The target is Csm6, a CRISPR-associated ring nuclease from Vibrio metschnikovii, or possibly one domain of it. Its site combines a helix, an exposed strand edge and flanking loops.

Target sequence: MKQNPQQNNDQNQEPKQHVLLAVSGMTPQIITETLFGIYRQDPTKVPQRIEVITTQDGRQRLIDNLLGPDSPLKQLIKDYQLPNIRFTKEDIKVPTGDDGAPLNDIKSERDQEIITNFITDHVRQLSQDPNIIIHASLAGGRKPWALHSVMP

Starting 91-residue minibinder: NEFKEMAAKLAGILYKAIIRFLKGTESDESFELNIYLIVDDINIPGSVSTKGEAEEVIEEVKKAFKKFEKEMSKKDPEMAKIFKEYMKKLQ

Backbone model:
Amino acid sequence: MKQNPQQNNDQNQEPKQHVLLAVSGMTPQIITETLFGIYRQDPTKVPQRIEVITTQDGRQRLIDNLLGPDSPLKQLIKDYQLPNIRFTKEDIKVPTGDDGAPLNDIKSERDQEIITNFITDHVRQLSQDPNIIIHASLAGGRKPWALHSVMP
Amino acid sequence: NEFKEMAAKLAGILYKAIIRFLKGTESDESFELNIYLIVDDINIPGSVSTKGEAEEVIEEVKKAFKKFEKEMSKKDPEMAKIFKEYMKKLQ
Repeated sequence: MKQNPQQNNDQNQEPKQHVLLAVSGMTPQIITETLFGIYRQDPTKVPQRIEVITTQDGRQRLIDNLLGPDSPLKQLIKDYQLPNIRFTKEDIKVPTGDDGAPLNDIKSERDQEIITNFITDHVRQLSQDPNIIIHASLAGGRKPWALHSVMP
Repeated sequence: NEFKEMAAKLAGILYKAIIRFLKGTESDESFELNIYLIVDDINIPGSVSTKGEAEEVIEEVKKAFKKFEKEMSKKDPEMAKIFKEYMKKLQ
């Protein structure tokens, strides 16, 4: 039976919410790589929620590779006994181009300005909540695939 | 290749977005922002901000991205060159 946690908390005891805000292009693996990197550095900073800013193509890759039943994200959570981490289709944000359509690629300087402003605005929105700690990540290497084959 | 160019571009975009956010921060605003610049085994920790400290956070962010560029140059000089060009556009 699930207990009501609000009955057990003082107002002075509310924990900070760690939110991972990832900017991703073509490589969904950056999400799991970043999560594992945070875990290795300081497990207390593992996020309760993941949000991703990407393109329409990037969104589809995330859905196919991280939200499916054989999700490497779900496997990482299980393997390291992490708390539940919220990451749903609604957490994948795609900027809208000037034509009103989702941004497919980041080619022109206008595309770059659109996504830059989108990121800035979203960080501003998160910063309005004093209980949120923002963890911003950028694209990196590819070595996290080897980590799924190694169990402690 | 296209992966290297996209990765360097996104790094520059993230840098610009974060600096723009910080420059727009009111002097009495308080927040915590951590930045993760992960290239293989290299993890460059982010910065912590408090009320009235946006300028200090900007300098920490600049240091983090300069360190990222230096480490990138060791592992992938082509990507580092591309990243440097995007960073020049941000001055």

The binder's first helix lies along the target helix around T116, and its first strand pairs with target residues I134 to L138. All structures and binding outcomes here are computed, not measured. Each step makes substitutions in the template, the best binder so far.

## Step 1: F21Y, F31Q, N43H

Binder F21 rests on target V123, R124 and S127; F31 and N43 have no steady contact. These substitutions probably leave the binder holding the target far less tightly. Y21 and Q31 both hydrogen-bond to target S127, but Y21 loses the backbone bond to R124. The new bonds may not repay the cost of shedding water.

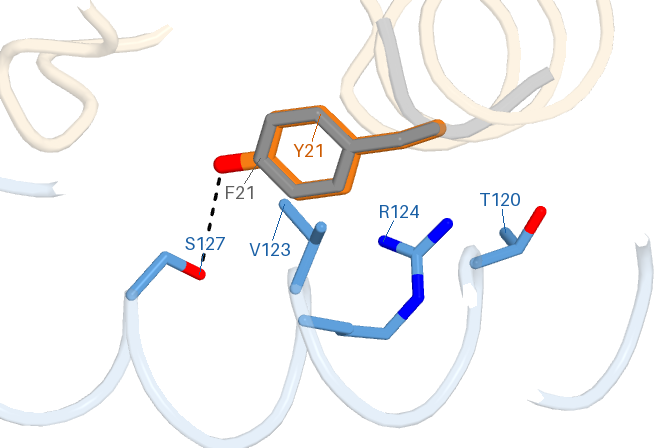
F21Y near target V123, R124 and S127, with the old side chain gray, the new one orange and target residues blue. Here and below, any dashes link polar atoms that lie close in one sampled model; the text goes by what most predictions agree on, which may be fewer bonds.

## Step 2: A17H, D40Y, Y86N

Binder A17 sits against target T116, I119 and T120, D40 against K143, and Y86 against Q112. With these substitutions, predicted affinity falls sharply. The binder shifts, H17 lands by target V123 and R124, and the salt bridge from binder K16 to target E113 breaks. Histidine may be too large for alanine's place.

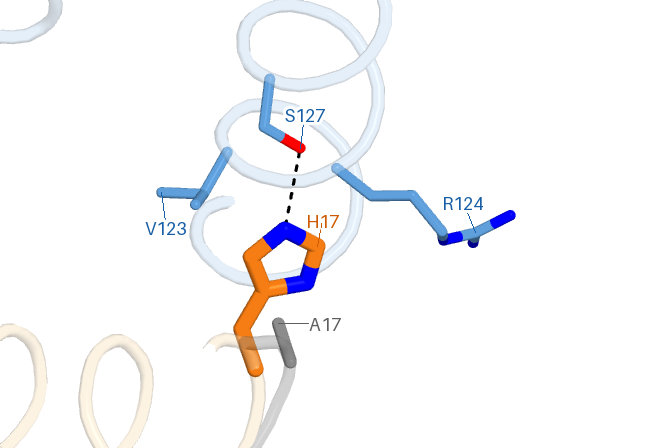
A17H near target V123, R124 and S127, with the old binder laid onto the new pose.

## Step 3: A17S, F21T, F65V

Binder A17 and F21 lie on the target helix, while F65 has no steady contact. Carrying these changes, the binder is expected to bind much worse than the template. S17 hydrogen-bonds to target T116, but T21 no longer reaches S127. Losing two large rings may weaken both the interface and the binder's core.

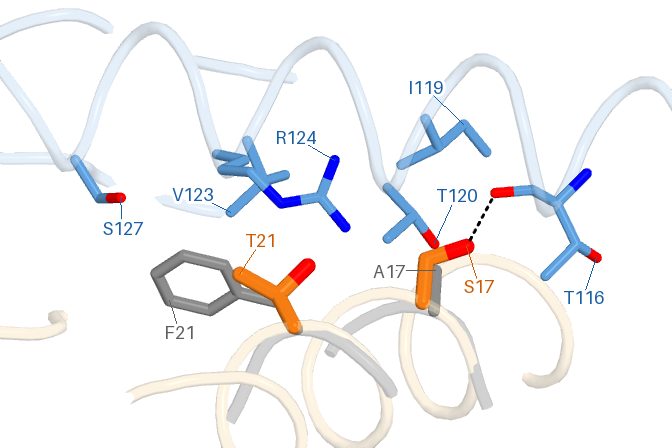
F21T and A17S along target T116, I119, T120, V123, R124 and S127.

## Step 4: A17E, E32R, D40L

Binder A17 meets target T116 and I119, E32 meets I133, and D40 meets K143. This trio probably leaves binding far weaker. In a different pose, E17 forms a salt bridge with target R124 and L40 has no steady partner. Position 17's snug, partly nonpolar seat plausibly cannot take a charged side chain.

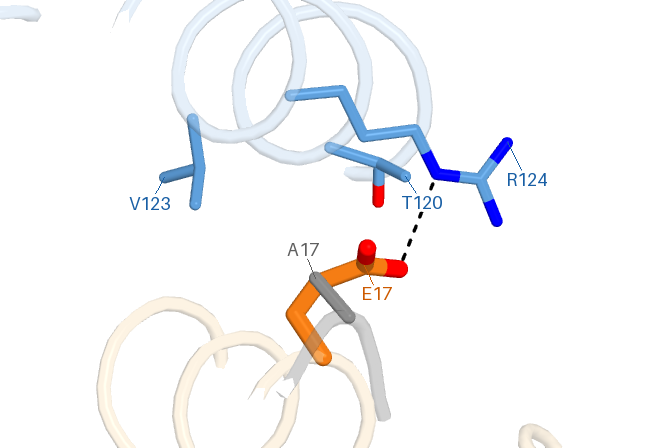
A17E near target T120, V123 and R124, with the old binder laid onto the new pose.

## Step 5: K9N, I13A, A17S

Binder K9 hydrogen-bonds to the backbone of target I106, I13 nestles among Q112, I115 and T116, and A17 adjoins I119. With these introduced, computed affinity drops steeply. N9 keeps the hydrogen bond, but A13 only grazes its neighbors, suggesting that isoleucine's nonpolar bulk is missed.

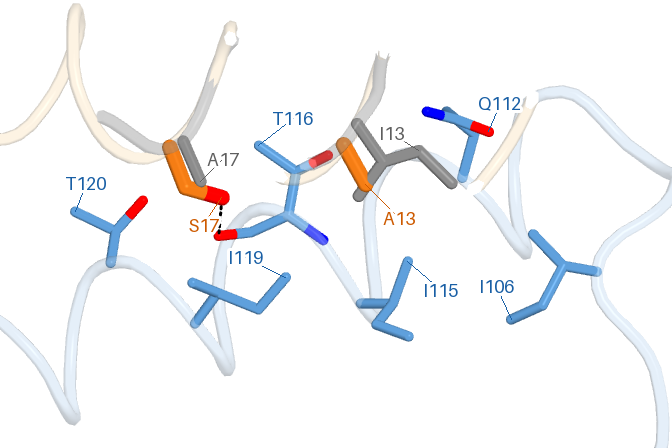
A17S and I13A near target Q112, I115, T116, I119 and T120.

## Step 6: L10I, I13A, E32M

Binder L10 brushes target V23 and I106, I13 sits by I115, and E32 touches I133. The variant is predicted to bind far worse than the template. I10 gains contact with target V23, I106 and I115, but the pose shifts and binder K16 loses its salt bridge. Again, A13 may leave a gap.

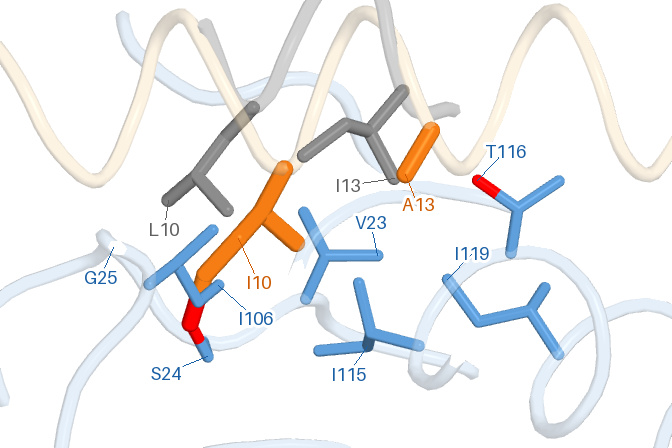
L10I and I13A near target V23, I106, I115 and T116.

## Step 7: I13G, A17L, L37I

Binder I13 and A17 flank target T116, and L37 grazes L138. These substitutions probably weaken binding greatly. No reliable pose emerges, so any explanation is tentative: glycine removes packing and destabilizes helices, while leucine may crowd position 17.

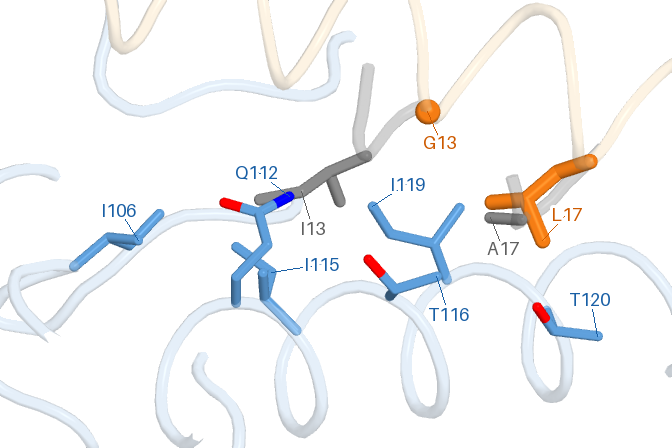
A17L and I13G near target I115, T116, I119 and T120.

## Step 8: F31N, L37W, N43H

Of these binder residues, only L37 reaches the target, lightly, at L138. With the three introduced, predicted affinity falls a long way. W37 presses on target L138 and N31 bonds to the backbone of D129 and I132, but binder Y36 loses its hold on the side chains of target H135 and S137. Tryptophan may distort the strand pairing.

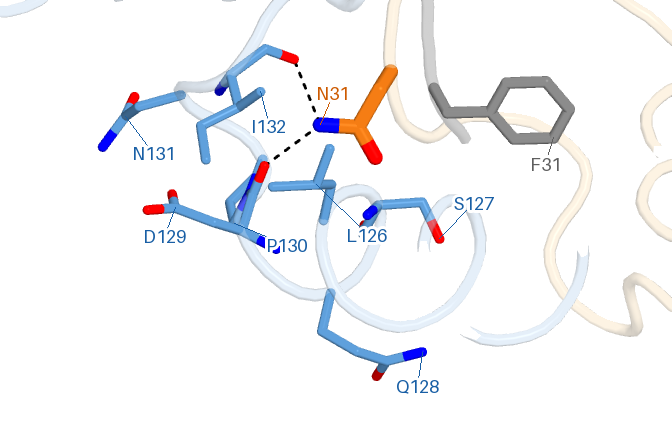
F31N near target S127, D129 and I132.

## Step 9: F31Y, E32R, F65L

Binder E32 lies against target I133; F31 and F65 have no steady contact. So altered, the binder is expected to bind much worse. Yet R32 adds a backbone bond to target I134, and L65 reaches L138. Although binder D40 leaves target K143, the contacts do not readily explain the loss.

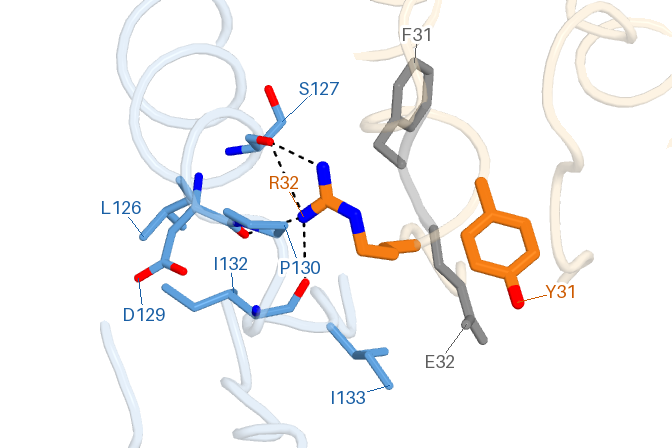
E32R and F31Y near target P130, I132 and I133.

## Step 10: R20A, F21K, D40R

Binder R20 forms a salt bridge with target E113 and a hydrogen bond with N117, F21 covers V123, and D40 touches K143. These changes probably leave the binder far less tightly bound. The model finds no dependable pose. Likely causes are R20's lost bonds and new positive charges near target R124 and K143.

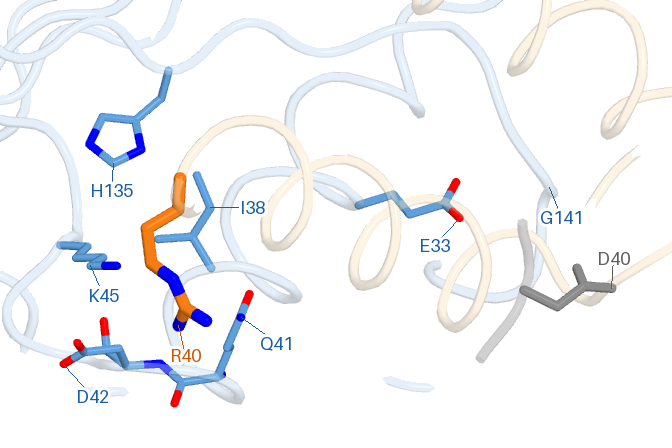
D40R near target I38, Q41, K45 and H135, with the variant laid onto the template's pose.

## Step 11: G12Y, S30N, I44V

None of these binder residues steadily touches the target. With the substitutions introduced, predicted affinity rises, and this design becomes the template. Y12 just reaches target Q112, and binder F3 gains G141. Such small contact changes explain little; replacing glycine may steady the first helix, though no variant isolates that effect.

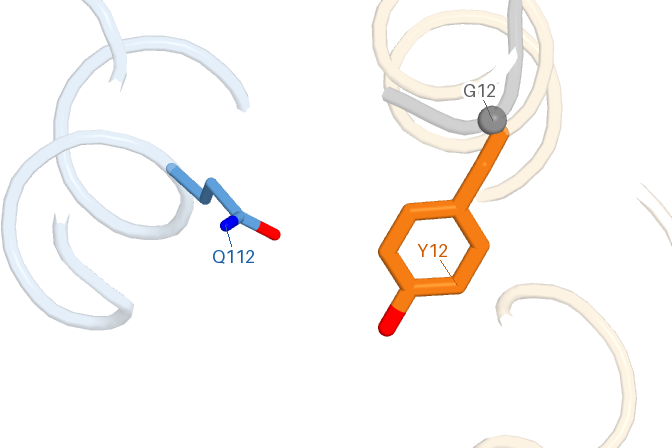
G12Y beside target Q112.

## Step 12: K9M, F31K, D40S

Binder K9 bonds to target I106, and F31 has no steady contact. D40 now makes a backbone bond with target G140 and a salt bridge with R142. Carrying these changes, the binder is predicted to bind far worse than the template. Its pose is uncertain, but serine cannot supply the charge that complements this basic loop.

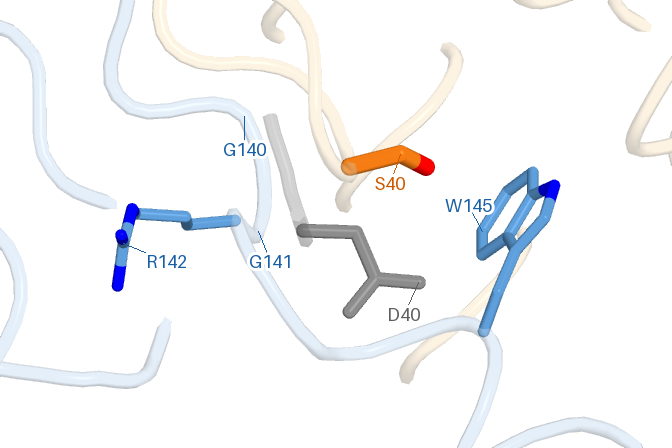
D40S near target G140, G141 and R142.

## Step 13: K9M, N34M, E53K

Binder K9 contacts target I106 and Q112. N34 hydrogen-bonds to target K45 and pairs by backbone with I134 and A136, while E53 has no steady partner. These substitutions probably leave binding about as tight, and the template stays. Both methionines lose a hydrogen bond but preserve packing, and M34 retains the strand pairing. K9M alone is thus unlikely to explain step 12.

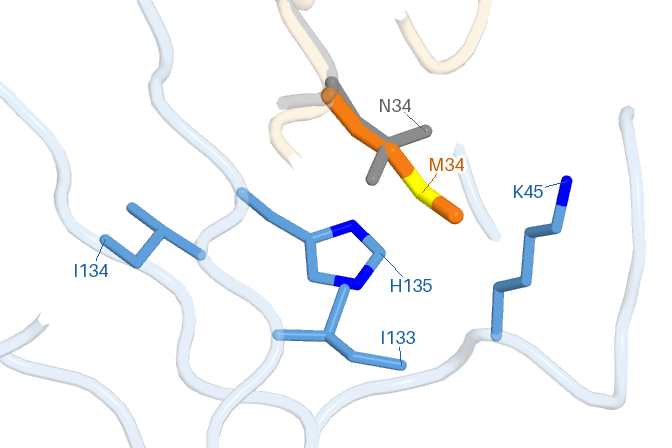
N34M near target K45, I134 and H135.

## Step 14: F3D, K9D, N34T

Binder F3 lies on target M26, G141 and R142, K9 on I106 and Q112, and N34 by K45 and H135. With these introduced, computed affinity falls sharply. The pose shifts, D3 moves to target K143, and D9 loses I106. T34 keeps the strand pairing, so lost nonpolar contact at positions 3 and 9 is a plausible cause.

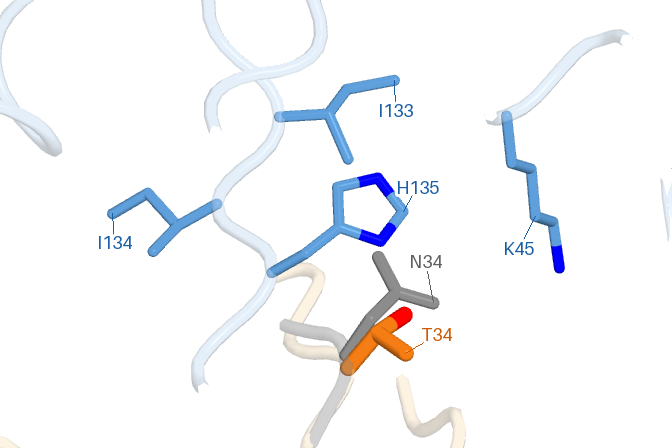
N34T near target K45, I134 and H135.

## Step 15: F3Q, I13Y, Y36D

Binder F3 covers target G141 and R142, and I13 sits by I115. Y36 spans target I38, H135 and S137 while pairing with A136 and L138. The variant is expected to bind much worse than the template. Y13 leaves target I115 and T116, and D36 loses the ring's packing and the backbone bond to L138. Helix and strand both seem to fit less well.

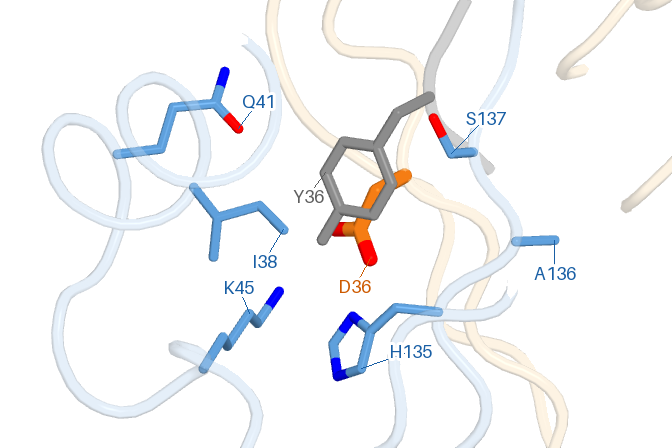
Y36D near target I38, H135, A136 and S137.

## Step 16: I18L, E26P, F31L

Binder I18 grazes target V123 and A136; E26 and F31 have no steady contact. These substitutions probably leave the binder holding the target more tightly, and they are kept. L18 settles against target A136, and binder I38 gains a backbone bond with L138. Leucine may fit better and proline may stiffen its loop, but their contributions cannot be separated.

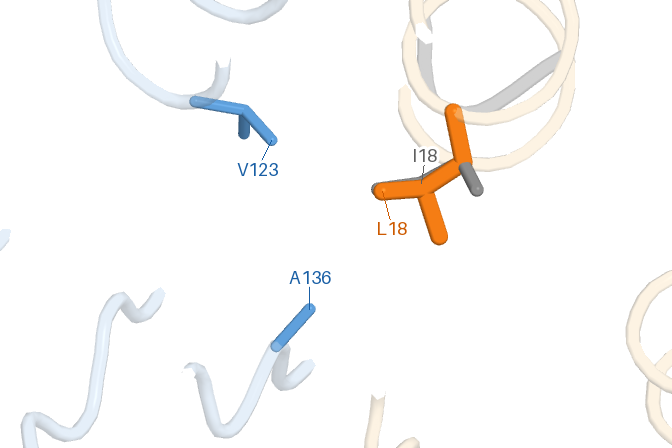
I18L beside target V123 and A136.

## What this target wants

The best design comes from step 16. It carries G12Y, I18L, E26P, S30N, F31L and I44V, has a confidently modelled interface, and is predicted to bind better than the start.

Final sequence: NEFKEMAAKLAYILYKALIRFLKGTPSDENLELNIYLIVDDINVPGSVSTKGEAEEVIEEVKKAFKKFEKEMSKKDPEMAKIFKEYMKKLQ

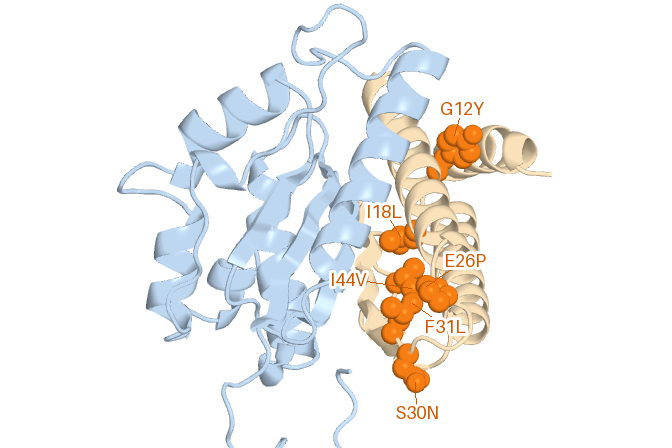
The final complex, with the target pale blue, the binder pale orange and side chains that differ from the start as orange spheres.

Because substitutions come in groups, preferences at single positions are inferences. On the binder's first helix, the predictions favor aromatic F3 at the target's glycine-rich loop, a long side chain at 9, branched I13 against target I115 and tiny A17 against I119. They also favor binder L18 against target A136, F21 over V123, and positive K16 and R20 facing E113.

Along the binder's strand, they favor unbroken backbone pairing with the target, a ring at 36, and acidic D40 beside target R142; position 34 accepts asparagine or methionine. They disfavor shrinking binder position 13, enlarging 17, removing the negative charge at 40 and making 31 polar. Both predicted gains come from changing residues with little or no target contact while leaving these anchors in place.